# Side-chain preferences at a nanobody interface with a HotDog ACOT-type domain

The starting design was a nanobody (VHH) set against a helical face, and the adjoining strands, of a bacterial HotDog ACOT-type domain-containing protein.

Target sequence: MEPIVSVTQHLVKSEDLNHHGTLYAGRTAEWFVEAGFIATAKVVPPEQIVCLQIHGMSFTSPVRRGEIVTFKGKVILTGKSRLITFVEMSASDRPVVKGFITFVNVNAEGKPLPHGVTIEPVTPEDIALQEEARKL

Starting nanobody: QVQLQESGGGLVQAGGSLRLSCKASGITLPFFFITWYRQAPGKERELVALITSSGSILTVDSVKGRFTISRDNVQNTVYLEMNNLKPEDTAVYYCNAKEFGAVESYWGQGTQVTVSS

In silico complex, binder last:
Amino acid sequence: MEPIVSVTQHLVKSEDLNHHGTLYAGRTAEWFVEAGFIATAKVVPPEQIVCLQIHGMSFTSPVRRGEIVTFKGKVILTGKSRLITFVEMSASDRPVVKGFITFVNVNAEGKPLPHGVTIEPVTPEDIALQEEARKL
Amino acid sequence: QVQLQESGGGLVQAGGSLRLSCKASGITLPFFFITWYRQAPGKERELVALITSSGSILTVDSVKGRFTISRDNVQNTVYLEMNNLKPEDTAVYYCNAKEFGAVESYWGQGTQVTVSS
């Protein structure tokens, strides 16, 4: 299947800020992981999803109260039971965070379960992302 | 003892509205991802909507703009507001609760929604 883009958005409110008046990194990490989960839930049933690894996050600029942050997630590579999801966040169209998350499709006993999904990227960008994901 | 109780189903004419509730006991819903599923006779169970612990929402395309999922943490209840109902929305509706990263999930018994033409 081709990659399916999932989009989530949050308004940055006063309660989301650290004492410097910028978006708290912990809040960003929570939204990032949830965006990855939601994108993966479009491919496999949500109750079968377990997060195995967050491959890192780099924060490139501060985000302030009143900005709208946009998360885009897509499953970009699959193994037999694994799904690697790419997530990126922008604030006011400015890129801020990106990274990969590995999820596993599991049965009721928590054991890996083959999902039968193959991702076939079409755009040069998605092909490059899939090649990056293969190195993880 | 975790229990999920769906309510609010019933018979409604096409174009009508219903509000489903999923009330939890034995768990505190803000720490759980809540999913509404539905199953029509002879069909596989399908995802309808999901709300995460932080309040992020997934709604499937077939109900987008008509169904809204929300949560009331004080009452420990998740809602599915269903508007502009169609005969193809006829199904048993189930809620499922799962902590992020957990293996186990919890299911309600379901509530019947019937939409007449």

Residues are numbered sequentially along each chain, without an antibody numbering scheme. All structures and outcomes here were computational predictions, not laboratory measurements.

From CDR2, the binder's T52, S53 and S54 hydrogen-bonded to target E34, and S56 to target H10. Binder F33 (CDR1), L50 (CDR2) and F100 (CDR3) gathered around target F37, while framework Y37 and L47, with K98 of CDR3, met the target's P46–E47 edge. Each mutant was built on and compared with the reference, the best design up to that point, initially the starting nanobody.

## The CDR loops

The first mutant combined S56A and F100L. Binder S56 had hydrogen-bonded to target H10, and F100 had rested against target V33, F37, C51 and F103. The pair was predicted to be strongly deleterious, and no reliable binding pose emerged. Alanine lacks the hydroxyl and leucine may cover the hydrophobic patch less fully than a ring, but their effects could not be separated.

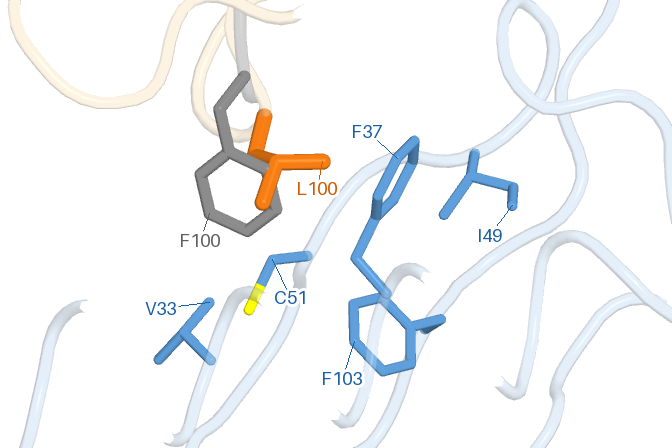
F100L beside target V33, F37, I49, C51 and F103, with the old side chain gray, the new one orange and target residues blue. These views use one predicted model apiece and draw its polar contacts as dashes; the discussion ignores those that don't recur across predictions.

P30R and T35N were made together in CDR1, where P30 had no consistent target contact and T35 only grazed target P46. This mutant outperformed the reference in silico by a wide margin and replaced it. Binder R30 still made no consistent contact, but N35 and Y37 now packed against target P46, and binder K98 gained a hydrogen bond to the backbone of target I49. Closer seating along this edge may have helped, although neither mutation could be credited alone.

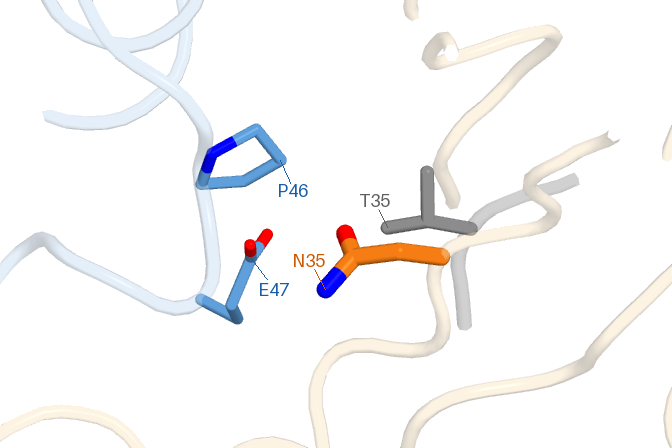
T35N beside target P46 and E47.

## Around target E34 and F37

S53R and S56N replaced the CDR2 serines that hydrogen-bonded to target E34 and H10, respectively. Together they were expected to hurt binding, and the reference was retained. Binder R53 formed a salt bridge with target E30, while N56 lay against target T8 and I38 and hydrogen-bonded to H10 and E34. However, the bond from binder position 53 to target E34 was gone, as was a contact between binder S54 and target E30. The new interactions apparently did not make up for disturbing the loop.

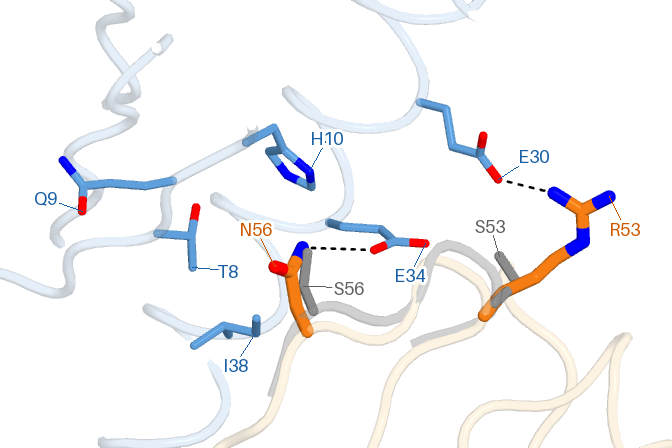
S53R and S56N among target T8, H10, E30, E34 and I38.

F33L altered the CDR1 ring that lay against target E34 and F37. It was predicted to destabilize the complex substantially. Leucine kept the contact with target F37 but not E34, and binder S54 again left target E30. Hydrophobicity alone seemed insufficient where a flat ring had spanned both residues.

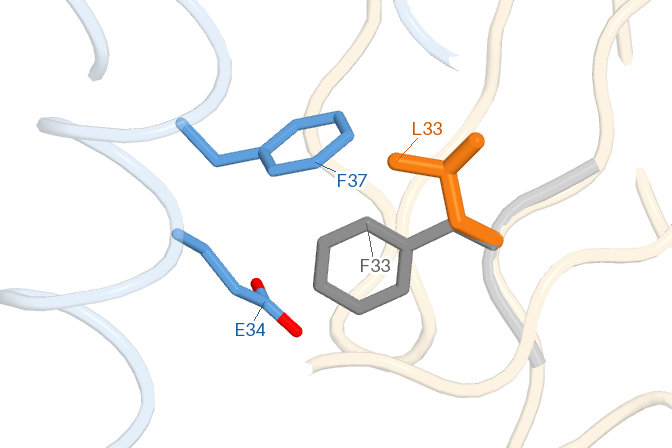
F33L beside target E34 and F37.

T52N changed the CDR2 threonine that hydrogen-bonded to target E34 and packed against both E34 and I38. The mutant underperformed severely in silico and could not be placed with confidence. Asparagine can donate hydrogen bonds, but it probably could not reproduce the compact pairing of hydroxyl and methyl that suits an acid beside a hydrophobic residue.

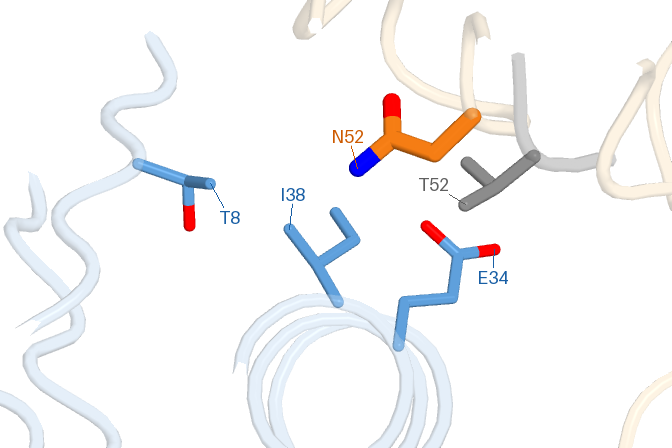
T52N near target T8, E34 and I38.

T52Y substituted the same threonine, next to target E34 and I38, with an aromatic residue. This too was predicted to be highly deleterious, with no dependable pose. Tyrosine carries its hydroxyl at the far end of a large ring, so both results suggested a requirement for threonine's size and shape.

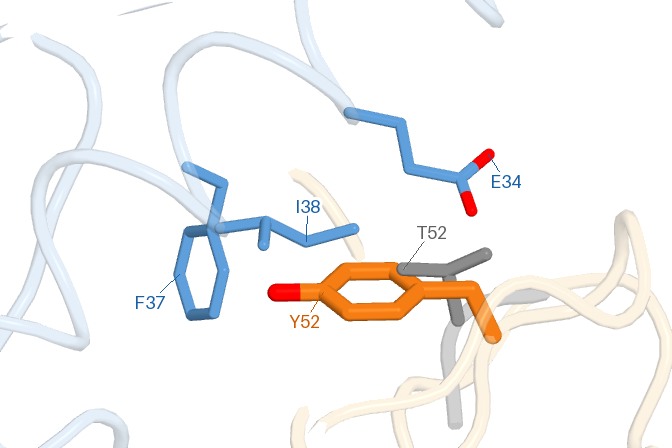
T52Y near target E34, F37 and I38.

L50D introduced an acid in CDR2, where the reference's leucine packed against target P46. It was expected to hurt binding greatly, and the modelled docking became uncertain. A carboxylate would probably pay a heavy price for shedding water against this nonpolar surface.

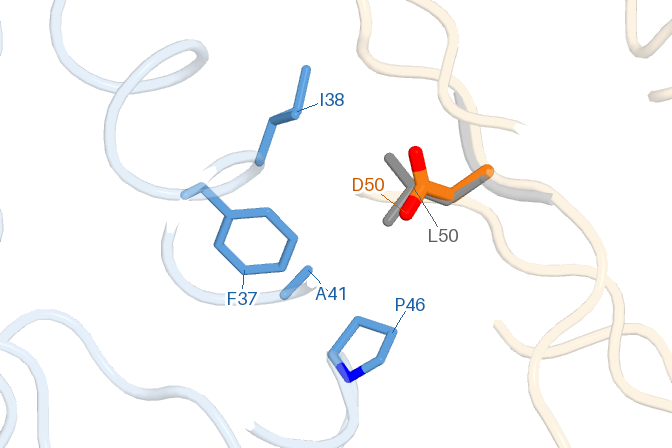
L50D, laid onto the reference pose, near target F37, I38, A41 and P46.

T52H and S54L were then combined. Both original residues hydrogen-bonded to target E34, with binder T52 also touching target I38 and binder S54 touching target E30. A large destabilization was predicted, and no convincing complex formed. Removing these hydroxyls and adding bulk plausibly disrupted the fit around target E34, though either mutation might have sufficed.

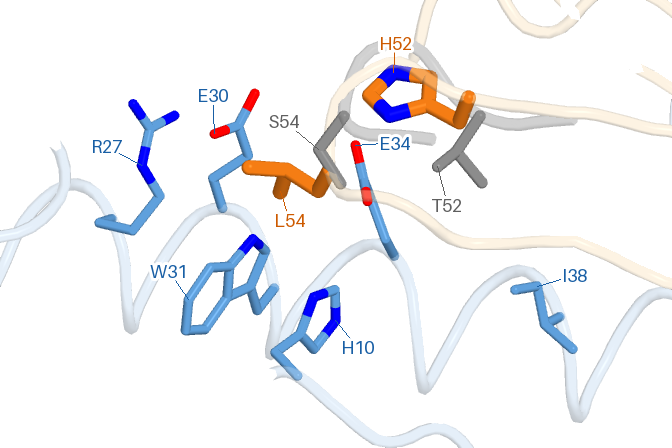
T52H and S54L, laid onto the reference pose, near target H10, E30, W31, E34 and I38.

S53I exchanged another hydrogen-bond partner of target E34 for a branched hydrocarbon. The mutant fell far short of the reference in silico and lacked a trustworthy pose. Isoleucine's side chain cannot donate a hydrogen bond and may have crowded the target's acidic E30 and E34.

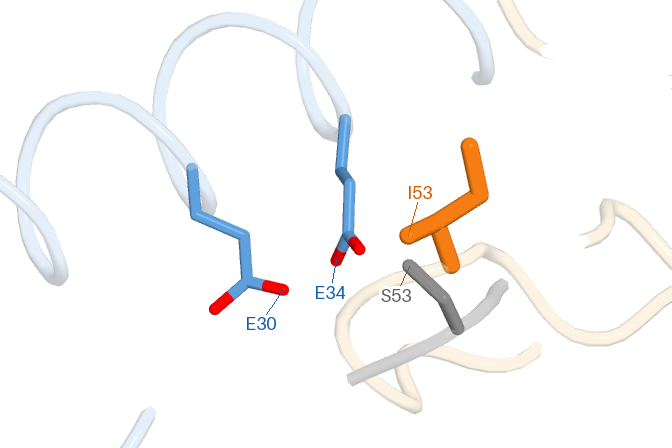
S53I, laid onto the reference pose, beside target E30 and E34.

S53E placed an acid at the same position, again replacing the hydroxyl bonded to target E34. It was predicted to be strongly deleterious. Binder E53 bonded to target E34 through the backbone, but its charge sat close to both E30 and E34. Binder S54 lost contact with target E30, and binder K98 lost its bond to target I49. Repulsion probably contributed, although the isoleucine and arginine mutants suggested that serine's small size also mattered.

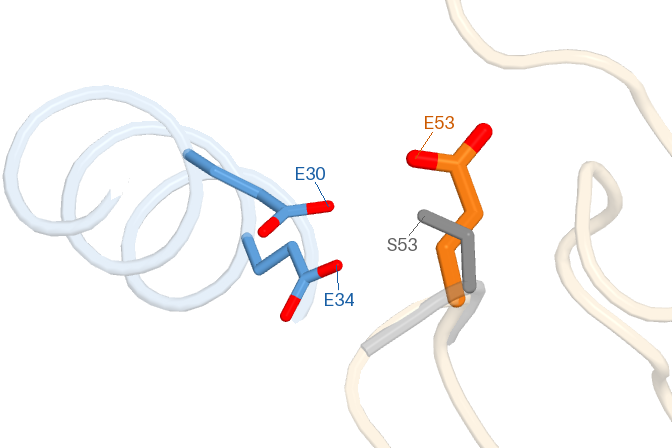
S53E beside target E30 and E34.

F33W was paired with G101P in CDR3. Binder F33 had packed against target E34 and F37, whereas G101 only brushed target V50 and C51. This mutant underperformed markedly in silico. The new residues touched the same partners, yet binder S54, S56 and K98 lost their contact with target E30, bond to H10 and bond to the E47 backbone, respectively. The larger ring, the stiffer loop, or both may have shifted the nanobody.

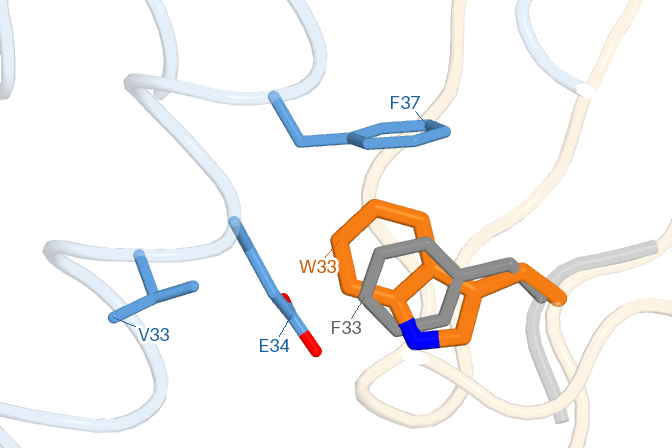
F33W beside target V33, E34 and F37.

## The P46–E47 edge

K98E reversed the charge of the CDR3 lysine that lay along target E47 and hydrogen-bonded to the backbones of target E47 and I49. It was expected to hurt binding severely. Glutamate made only glancing contact with target F37, P46 and E47. It cannot donate to backbone carbonyls and was probably repelled by target E47.

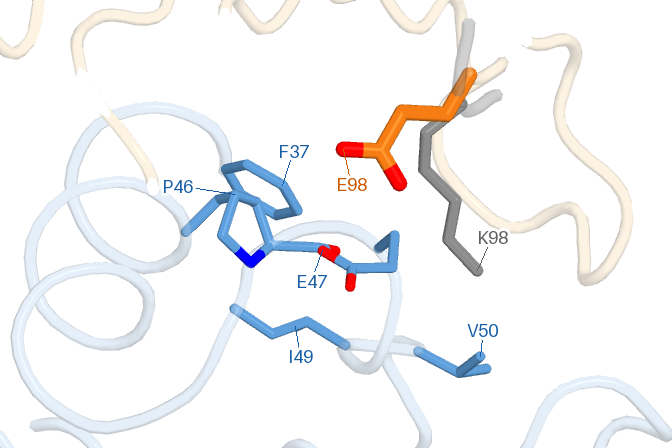
K98E near target F37, P46, E47, I49 and V50.

N35S shortened the CDR1 asparagine that packed against target P46. It was predicted to be beneficial, and the mutant became the reference. Serine itself scarcely reached target P46, but its neighbours rearranged: binder Y37 hydrogen-bonded to the backbone of target E47 while binder K98 gave up that bond, binder L50 moved from target P46 to F37, and binder V103 met target V50. The smaller residue may have let them settle more favorably. Since the original threonine had also only grazed target P46, direct contact from this position did not explain the order of the outcomes.

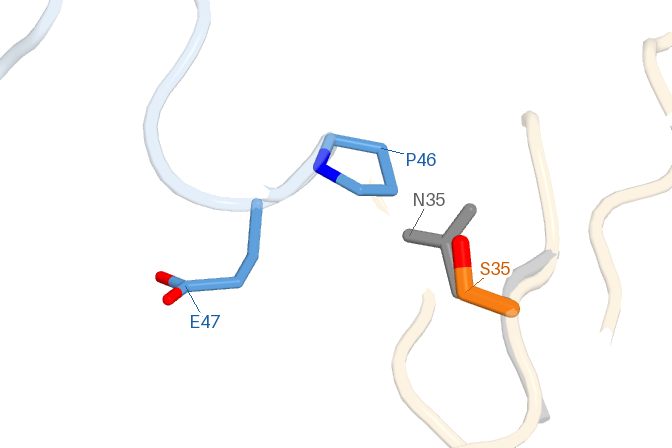
N35S beside target P46 and E47.

## The helical face and its flanks

F33H and L58W were introduced together. Binder F33 had covered target E34 and F37, and L58, in CDR2, had leaned on target A41 and K42. The combination was predicted to destabilize the complex greatly and yielded no reliable pose. Histidine is smaller and more polar than phenylalanine, and tryptophan may have been too bulky against the helix, but neither was tested alone.

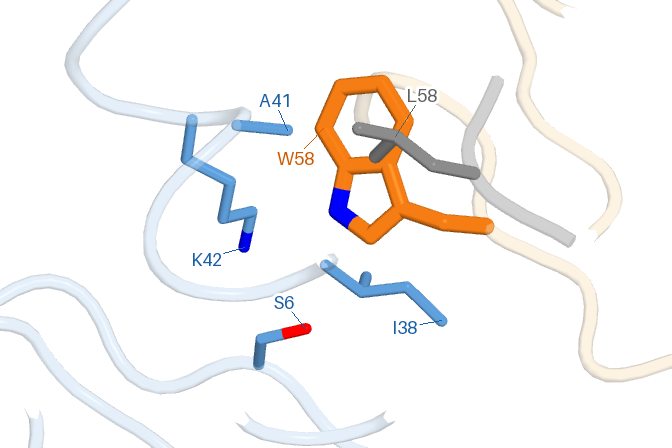
L58W near target S6, I38, A41 and K42.

S54D was combined with S56R. In the reference, binder S54 hydrogen-bonded to target E34 through side chain and backbone, while S56 now only skimmed target T8, H10, E34 and I38. The mutant underperformed badly in silico, with its placement unresolved. Aspartate beside target E34 was a plausible cause, though crowding by arginine could not be excluded.

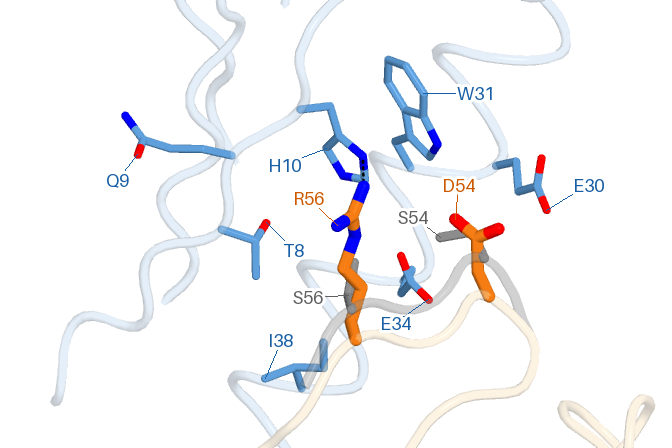
S54D and S56R among target T8, H10, E30, E34 and I38.

## Preferences of the target surface

The best design overall was the N35S mutant, which differed from the start by P30R and T35S. It far outperformed the starting nanobody in silico, and its interface was predicted with confidence.

Final nanobody: QVQLQESGGGLVQAGGSLRLSCKASGITLRFFFISWYRQAPGKERELVALITSSGSILTVDSVKGRFTISRDNVQNTVYLEMNNLKPEDTAVYYCNAKEFGAVESYWGQGTQVTVSS

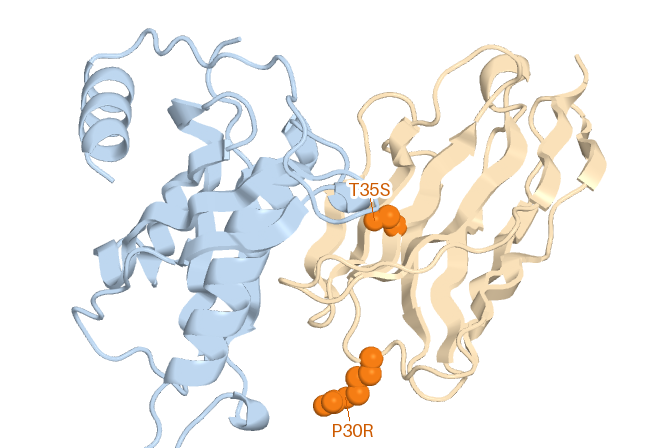
The final complex, with the target pale blue, the binder pale orange and the side chains that differ from the start as orange spheres.

The predictions favored small hydroxyl-bearing residues around target E34, supplied by binder T52, S53 and S54. Around target F37 they favored nonpolar packing from binder F33, L50 and F100, with L58 nearby on target A41 and K42. Support was most direct at binder positions 33, 50, 52 and 53, since positions 54, 58 and 100 were changed only in pairs.

Along target P46 and E47, the predictions favored lysine at binder position 98 and serine over asparagine at 35, beside the untested framework contacts Y37, L47 and W107. Binder R30 was carried forward, but its own contribution remained unknown.

The predictions argued against acids at binder positions 50, 53 and 98, larger side chains facing target E34, and replacing the phenylalanine at binder position 33. They favored preserving the close fit around target E34 and F37 over adding contacts at its expense.